Substitutions in a nanobody directed against ApaG

The target was the Co2+/Mg2+ efflux protein ApaG from a Saprospiraceae bacterium: MTSLTTKGVNVDIKVDFHTESDTDGRAGFIFIYHISIRNHNRFPVQLLSRHWRIFDSNGEVRYVDGEGVVGLQPIIEPDQIFDYSSFCNLSTELGTMSGTYTLENLHSGNLFEVDIPTFELATPAIMN

The starting nanobody, numbered sequentially along its chain, was: EVQLVESGGGLVQAGGSLRLSCVASGINIAHLLLAWYRQPPGNERDWVATILQDETLYADSVKGRFTVSRDNAKNTLYLQMNSLEPEDTATYYCWDFNRKIWGQGTLVTVSS

The predicted pose of the binder on its target:
């Protein structure tokens, strides 16, 4: 479990290896990640967009940018949690993900970024 | 209370088709990471298919024969199973990765 708090917003991450899949004619390694976002601020925040950096141990780096998460731009009230799950495909058994969320302070209208701490994607075979 | 309820199982001849349904209550499935699993008699549960938004993944054993989909208006996940084989005989479960909830299962029996 990897955790980081930025500007009163905590991001907790758990990762599970799901399966090896032959996607697009090559072996792929599917990881499921579970993210919990807790708002410790006294104001509600809205998650507007995400930015991901994905590193595959073969040296490939790719970026994913999008509105919201899982088709939502959730509003997270003070002391509340928003949970979601998604997946990432790597070409190898080892890589990392990191990034940011862009949130809005709904009382002020100001935008701010929250860090997604770097977390490892690794199959059981690779881990000691 | 959050529940997933599978239905649509039954007895079908090899080569036939069947559509399974998983109706959710207490949660909105539109934004969830969902899957179908199956448990053959006397065996462990095996992954069948996964869906998130418009992205789908399939186990190699069912690619080209099975299709996972959802109808958000009905809050229902589907598994369309075509070209059924006796090896597809199992209890089929829907699974919600977000809340880690199983349904009760629906039995599919494929006769030779």
């Amino acid at each position: 479990m990897t955790s980081l708090t930025t500007k009163g917003v905590n991001v907790d991450i758990k990762v599970d290896f799901h399966t090896e899949s032959d996607t697009d004619g090559r072996a792929g390694f599917i990881f499921i990640y579970h993210i919990s976002i807790r708002n410790h601020n006294r104001f509600p925040v809205q998650l507007l967009s995400r930015h991901w950096r994905i590193f595959d141990s073969n040296g490939e780096v790719r970026y994913v940018d999008g509105e919201g998460v899982v088709g939502l731009q959730p509003i997270i009230e003070p002391d509340q949690i928003f949970d979601y799950s998604s997946f990432c495909n790597l070409s190898t058994e080892l890589g990392t993900m990191s990034g940011t969320y862009t949130l809005e302070n709904l009382h002020s209208g100001n935008l701010f970024e929250v860090d997604i701490p770097t977390f490892e994607l690794a199959t059981p075979a690779i881990m000691n | 209370e959050v529940q997933l309820v599978e239905s649509g199982g039954g007895l079908v001849q090899a080569g036939g088709s069947l559509r399974l349904s998983c109706v959710a209550s207490g949660i909105n499935i539109a934004h969830l990471l969902l899957a179908w699993y199956r448990q053959p008699p006397g065996n462990e549960r095996d992954w069948v298919a996964t869906i998130l938004q418009d992205e789908t993944l399939y186990a190699d054993s069912v690619k080209g024969r099975f299709t996972v989909s959802r109808d958000n208006a009905k809050n229902t996940l589907y598994l369309q199973m075509n070209s059924l084989e006796p090896e597809d005989t199992a209890t089929y479960y829907c699974w919600d990765f977000n809340r880690k909830i199983w349904g009760q299962g629906t039995l599919v029996t494929v006769s030779s």

All structures and changes in binding described here were predicted by computation, and none was measured.

The first round introduced Phe97→Val in the nanobody's CDR3, which was predicted to be severely damaging. Phenylalanine had rested against target His18 and Ile32, whereas the valine variant could not be placed reliably on ApaG. Its contacts were therefore unknown, and the starting design remained the template.

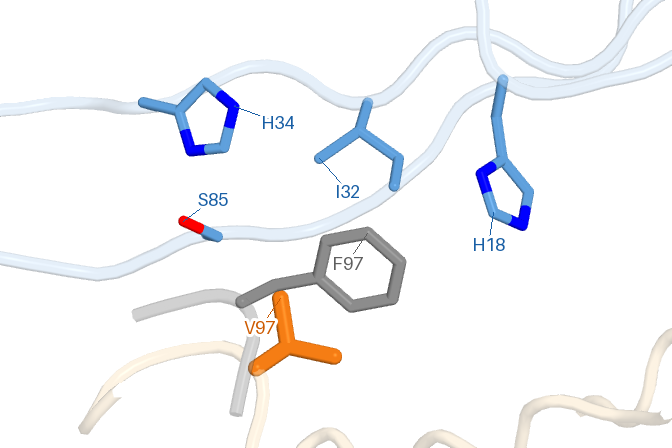
Phe97→Val is shown near target His18 and Ile32, with the old side chain gray, the new one orange and target residues blue. The close-ups each come from a single predicted structure, whose polar contacts are dashed; the text counts only contacts that most of the models share.

In round two, Gln53→Leu in CDR2 was expected to enhance affinity. Glutamine had touched target Val70; leucine reached both Val70 and Gly71, and binder Thr50 gained a hydrogen bond to target His18. A nonpolar side chain probably suited this hydrophobic loop better than an amide. The variant became the template.

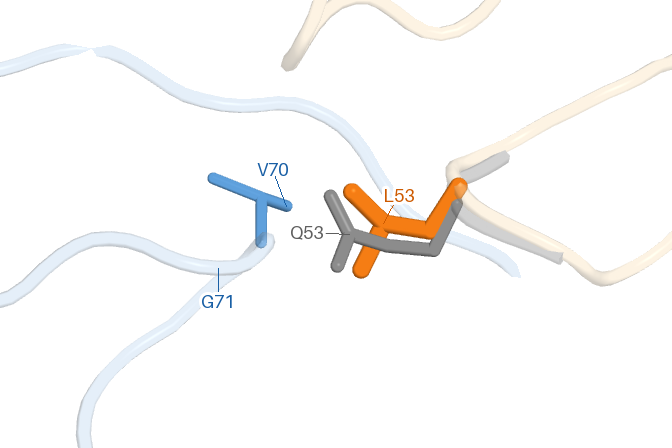
Gln53→Leu is shown beside target Val70 and Gly71.

Round three tested Asn98→Leu in CDR3, and predicted affinity increased. Asparagine had only grazed target Asp83, Tyr84 and Ser85, while leucine settled against Asp83 and Tyr84. Closer packing along this strand plausibly accounted for the gain, and Leu98 was carried forward with Leu53.

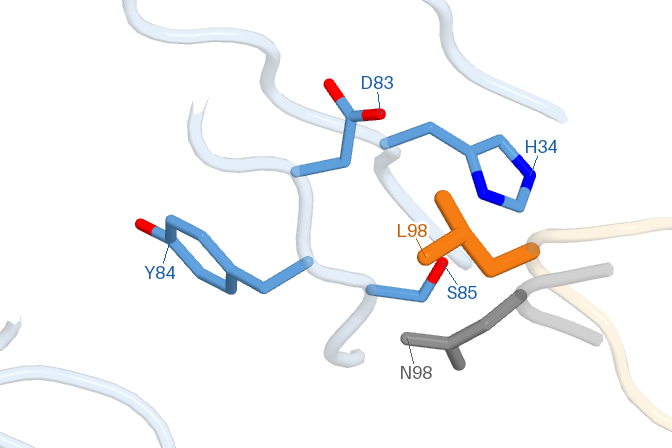
Asn98→Leu is shown with target His34, Asp83, Tyr84 and Ser85.

Leu98→His, in round four, was computed to be unfavorable. Histidine stayed against target Asp83 and formed a hydrogen bond to Ser85, but gave up the packing on Tyr84. The new bond may not have repaid that loss and the cost of removing water from a polar ring. Leucine was retained.

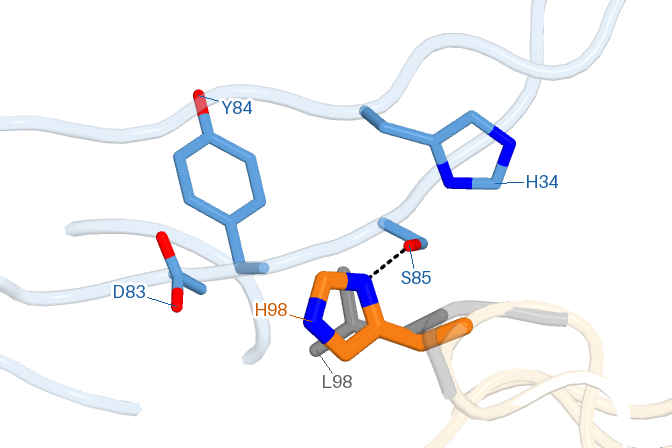
Leu98→His is shown near target Asp83, Tyr84 and Ser85.

The fifth round made Arg99→His in CDR3, a substitution predicted to be neutral. Neither side chain held a persistent contact with ApaG, which probably explained why the change in shape and charge mattered so little. The template kept Arg99.

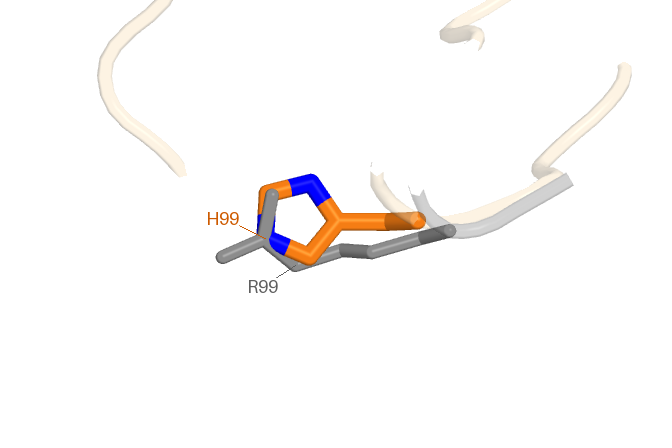
Arg99→His is shown with no target residue near enough to draw.

In round six, Lys100→Arg in CDR3 left predicted affinity essentially unchanged. Lysine had no stable partner, whereas arginine formed a salt bridge with target Asp16. Exposed ion pairs often yield little net benefit because water already solvates both charges well, and that may have applied here. The substitution was not adopted in this round.

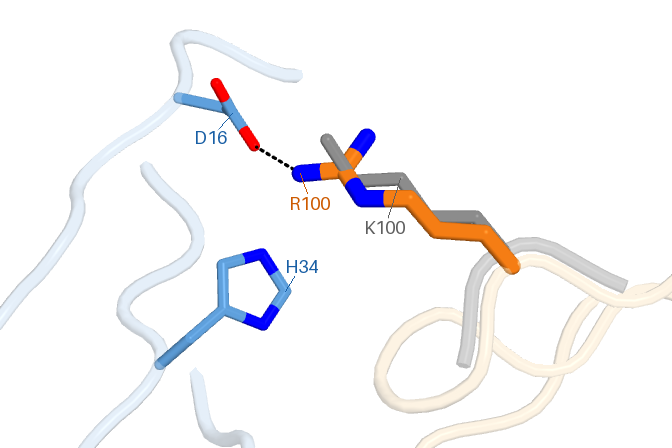
Lys100→Arg is shown with target Asp16 and His34.

Phe97→Ser, tested in round seven, was predicted to be tolerated, with no clear gain or loss. Serine touched target Ile32 but no longer His18. Elsewhere, binder Trp95 came against Ile32, and binder Lys100 formed a salt bridge with target Asp16. These additions may have compensated for the missing ring, and side-chain size alone could not explain the earlier valine result. Phe97 stayed in the template.

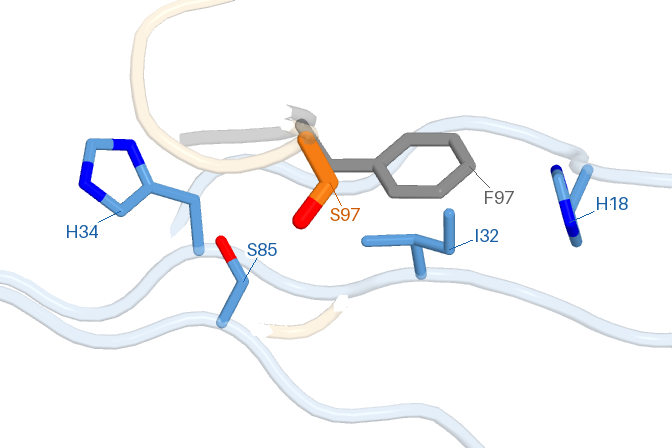
Phe97→Ser is shown among target His18, Ile32, His34 and Ser85.

Round eight brought Leu52→His in CDR2, which was expected to reduce affinity sharply. Leucine had contacted target Val70, Ser86 and Phe87. Histidine kept the latter two and added a hydrogen bond to the backbone of target Ser85, but lost Val70. The site appeared to favor a nonpolar group spanning Val70 and Phe87, and Leu52 was kept.

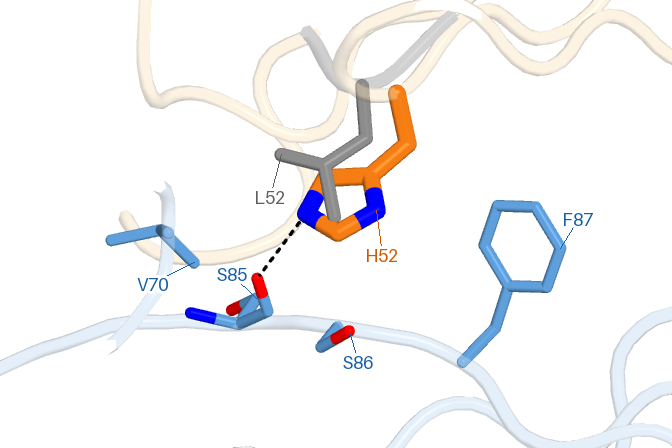
Leu52→His is shown with target Val70, Ser85, Ser86 and Phe87.

In round nine, Tyr58→Phe in CDR2 was predicted to be neutral. Both rings merely brushed target Ser21, suggesting that the tyrosine hydroxyl contributed little to recognition. The template was unchanged.

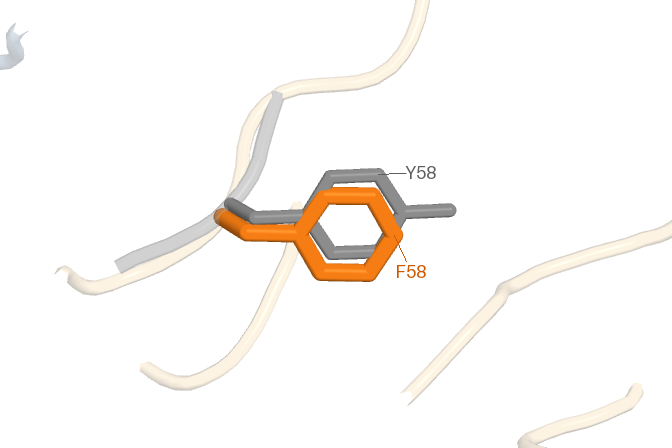
Tyr58→Phe is shown with no target residue within drawing range.

The tenth round combined Leu33→Pro in CDR1 with Leu53→Pro in CDR2, and the pair was predicted to be highly deleterious. Leu33 had lain against target Ile32, Ser85, Ser86 and Phe87, and Leu53 against Val70; the variant had no dependable binding geometry. Proline restricts the backbone and lacks an amide hydrogen, so it may have distorted either CDR as well as removing hydrophobic surface. The two effects could not be separated, and both leucines remained.

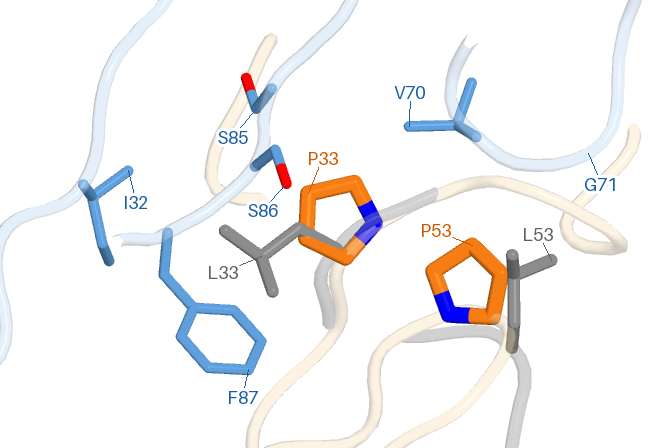
Leu33→Pro and Leu53→Pro are overlaid on the template's pose near target Ile32, Val70 and Phe87.

Round eleven paired Leu33→Met with Leu57→Phe in CDR2, and predicted affinity decreased. Methionine preserved contact with target Ile32, Ser86 and Phe87 but not Ser85, while Phe57 met target Ile30 and Phe87 as leucine had. Both replacements were hydrophobic, so a poorer match in shape was a possible cause, though neither could be blamed individually. The pair was discarded.

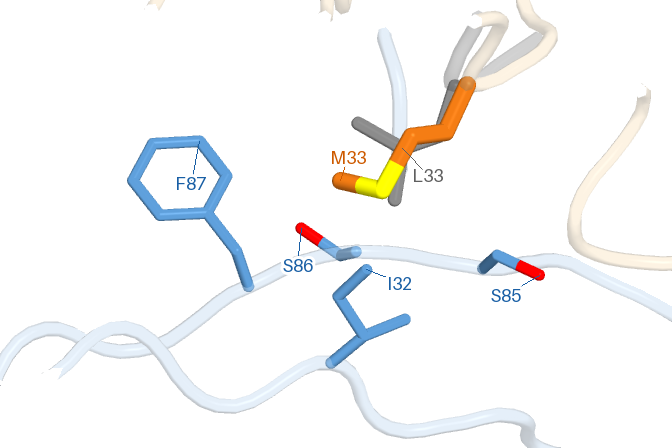
Leu33→Met is shown with target Ile32, Ser85, Ser86 and Phe87.

Phe97→Leu, in round twelve, was computed to be strongly unfavorable. With the ring that had covered target His18 and Ile32 replaced, no reliable arrangement of the complex emerged. Leucine thus resembled valine rather than serine, implying that hydrophobicity alone did not satisfy this position. The template kept its phenylalanine.

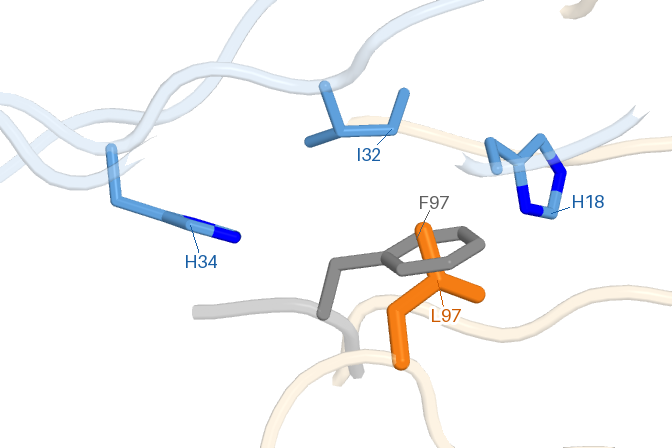
Phe97→Leu is shown near target His18, Ile32 and His34.

In round thirteen, Phe97→Val together with Leu98→Phe was predicted to be very damaging. Val97 touched target Ile32 without reaching His18, and Phe98 contacted target His34 and Asp83 in place of Asp83 and Tyr84. The first round made valine a reasonable suspect, but Phe98 was not tested alone and could also have contributed. Neither was retained.

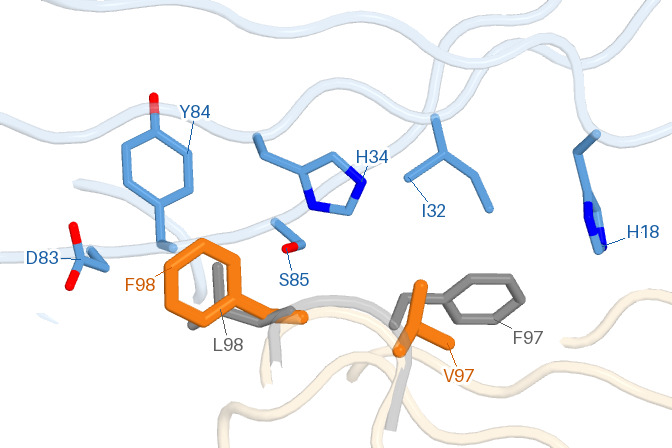
Phe97→Val and Leu98→Phe are shown with target His18, Ile32, His34, Asp83 and Tyr84.

Round fourteen tested Glu55→Met in CDR2, which was expected to reduce affinity. Both glutamate and methionine lay against target Phe87, so the contacts offered no explanation. Exchanging the charge for a flexible nonpolar chain was evidently not enough to help, and the substitution was set aside.

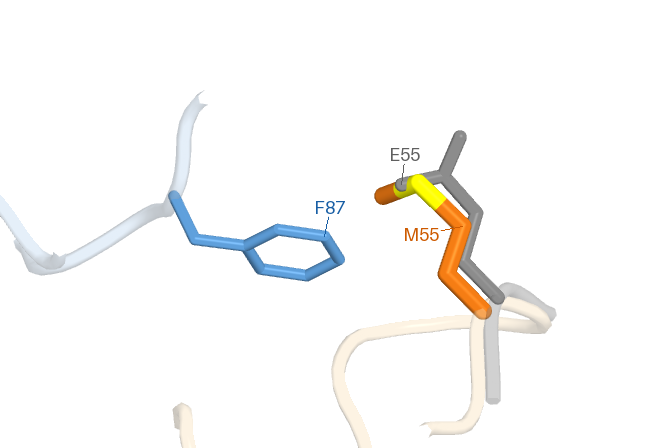
Glu55→Met is shown beside target Phe87.

With Tyr58→Lys in round fifteen, predicted affinity stayed about the same. Lysine, like tyrosine, made only glancing contact with target Ser21. Tolerance of both an aromatic ring and a charged chain suggested a peripheral position. Tyr58 was left in place.

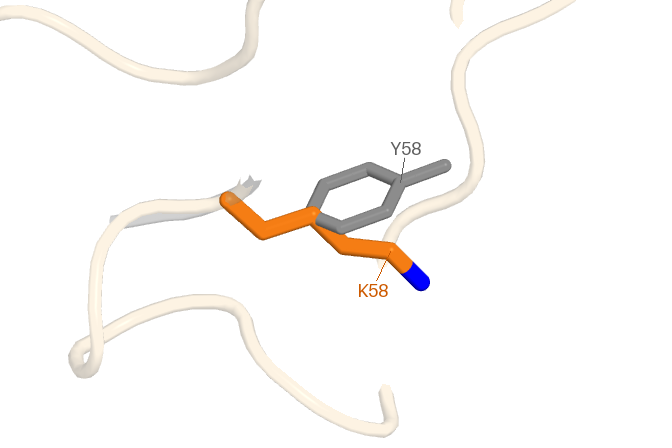
Tyr58→Lys is shown with no target residue close enough to include.

Leu98→Arg, in round sixteen, was predicted to be strongly deleterious. Arginine remained against target Asp83 and formed a salt bridge with it, but the contact with Tyr84 disappeared, and binder His31 lost its packing against target Val70. As with histidine at this position, a new polar interaction apparently failed to make up for lost packing. Leu98 was kept.

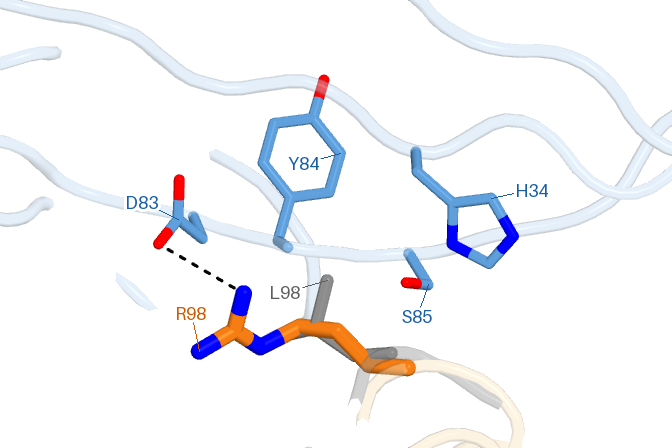
Leu98→Arg is shown with target His34, Asp83, Tyr84 and Ser85.

Round seventeen combined Glu55→Trp with Lys100→Arg, and the pair was predicted to be advantageous. Tryptophan took over the contact with target Phe87, and arginine again formed the salt bridge to target Asp16 that the template's lysine lacked. Meanwhile, binder Leu33 lost contact with target Ser86 and Phe87, and binder Leu57 also left Phe87. Because Lys100→Arg alone had been neutral on the same template, the gain probably depended on Trp55, by itself or in concert with Arg100. Its broad, rigid indole may have covered Phe87 better than glutamate or methionine could. Both substitutions entered the template.

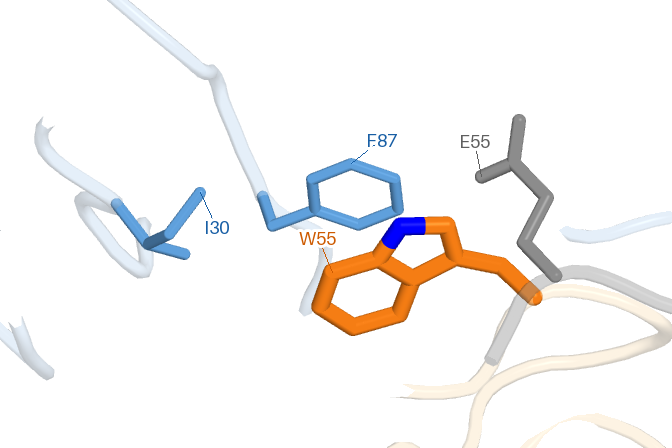
Glu55→Trp is shown with target Ile30 and Phe87.

The best design overall carried Gln53→Leu, Glu55→Trp, Asn98→Leu and Lys100→Arg. Its predicted affinity was far greater than that of the starting nanobody, and its interface was modelled with confidence.

Its sequence was: EVQLVESGGGLVQAGGSLRLSCVASGINIAHLLLAWYRQPPGNERDWVATILLDWTLYADSVKGRFTVSRDNAKNTLYLQMNSLEPEDTATYYCWDFLRRIWGQGTLVTVSS

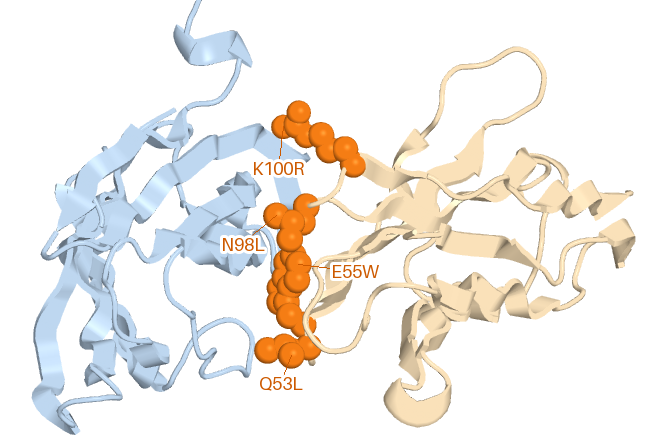
The whole final complex is shown with the target pale blue, the binder pale orange and the side chains that differ from the start as orange spheres.

Taken together, the predictions favored a binder that covered ApaG's strands and the neighboring Val70 loop with well-fitted nonpolar side chains. In CDR2, this meant Leu52 spanning target Val70 and Phe87, Leu53 against Val70, and a large aromatic residue, Trp55, against Phe87, a choice tested only alongside Arg100. Binder Leu33 lay on target Ile32 and Ser85, and binder Leu98 on target Asp83 and Tyr84. Binder Phe97 suited target His18 and Ile32, although serine was tolerated in its place.

Polar contacts accompanied this packing. Binder His31 and Lys63 formed hydrogen bonds to the target backbone at Val70 and Asp22, respectively, and binder Trp47 and Thr50 to target His18; none of these positions was varied. Binder Arg100 paired with target Asp16 but offered no clear predicted benefit alone, and binder positions 58 and 99 were indifferent to the substitutions tried.

The predictions disfavored histidine at binder position 52, histidine or arginine at 98, valine or leucine at 97, and methionine at 55, as well as the pairs Pro33 with Pro53 and Met33 with Phe57. On this surface, they preferred keeping a well-placed leucine to exchanging it for a new hydrogen bond or salt bridge.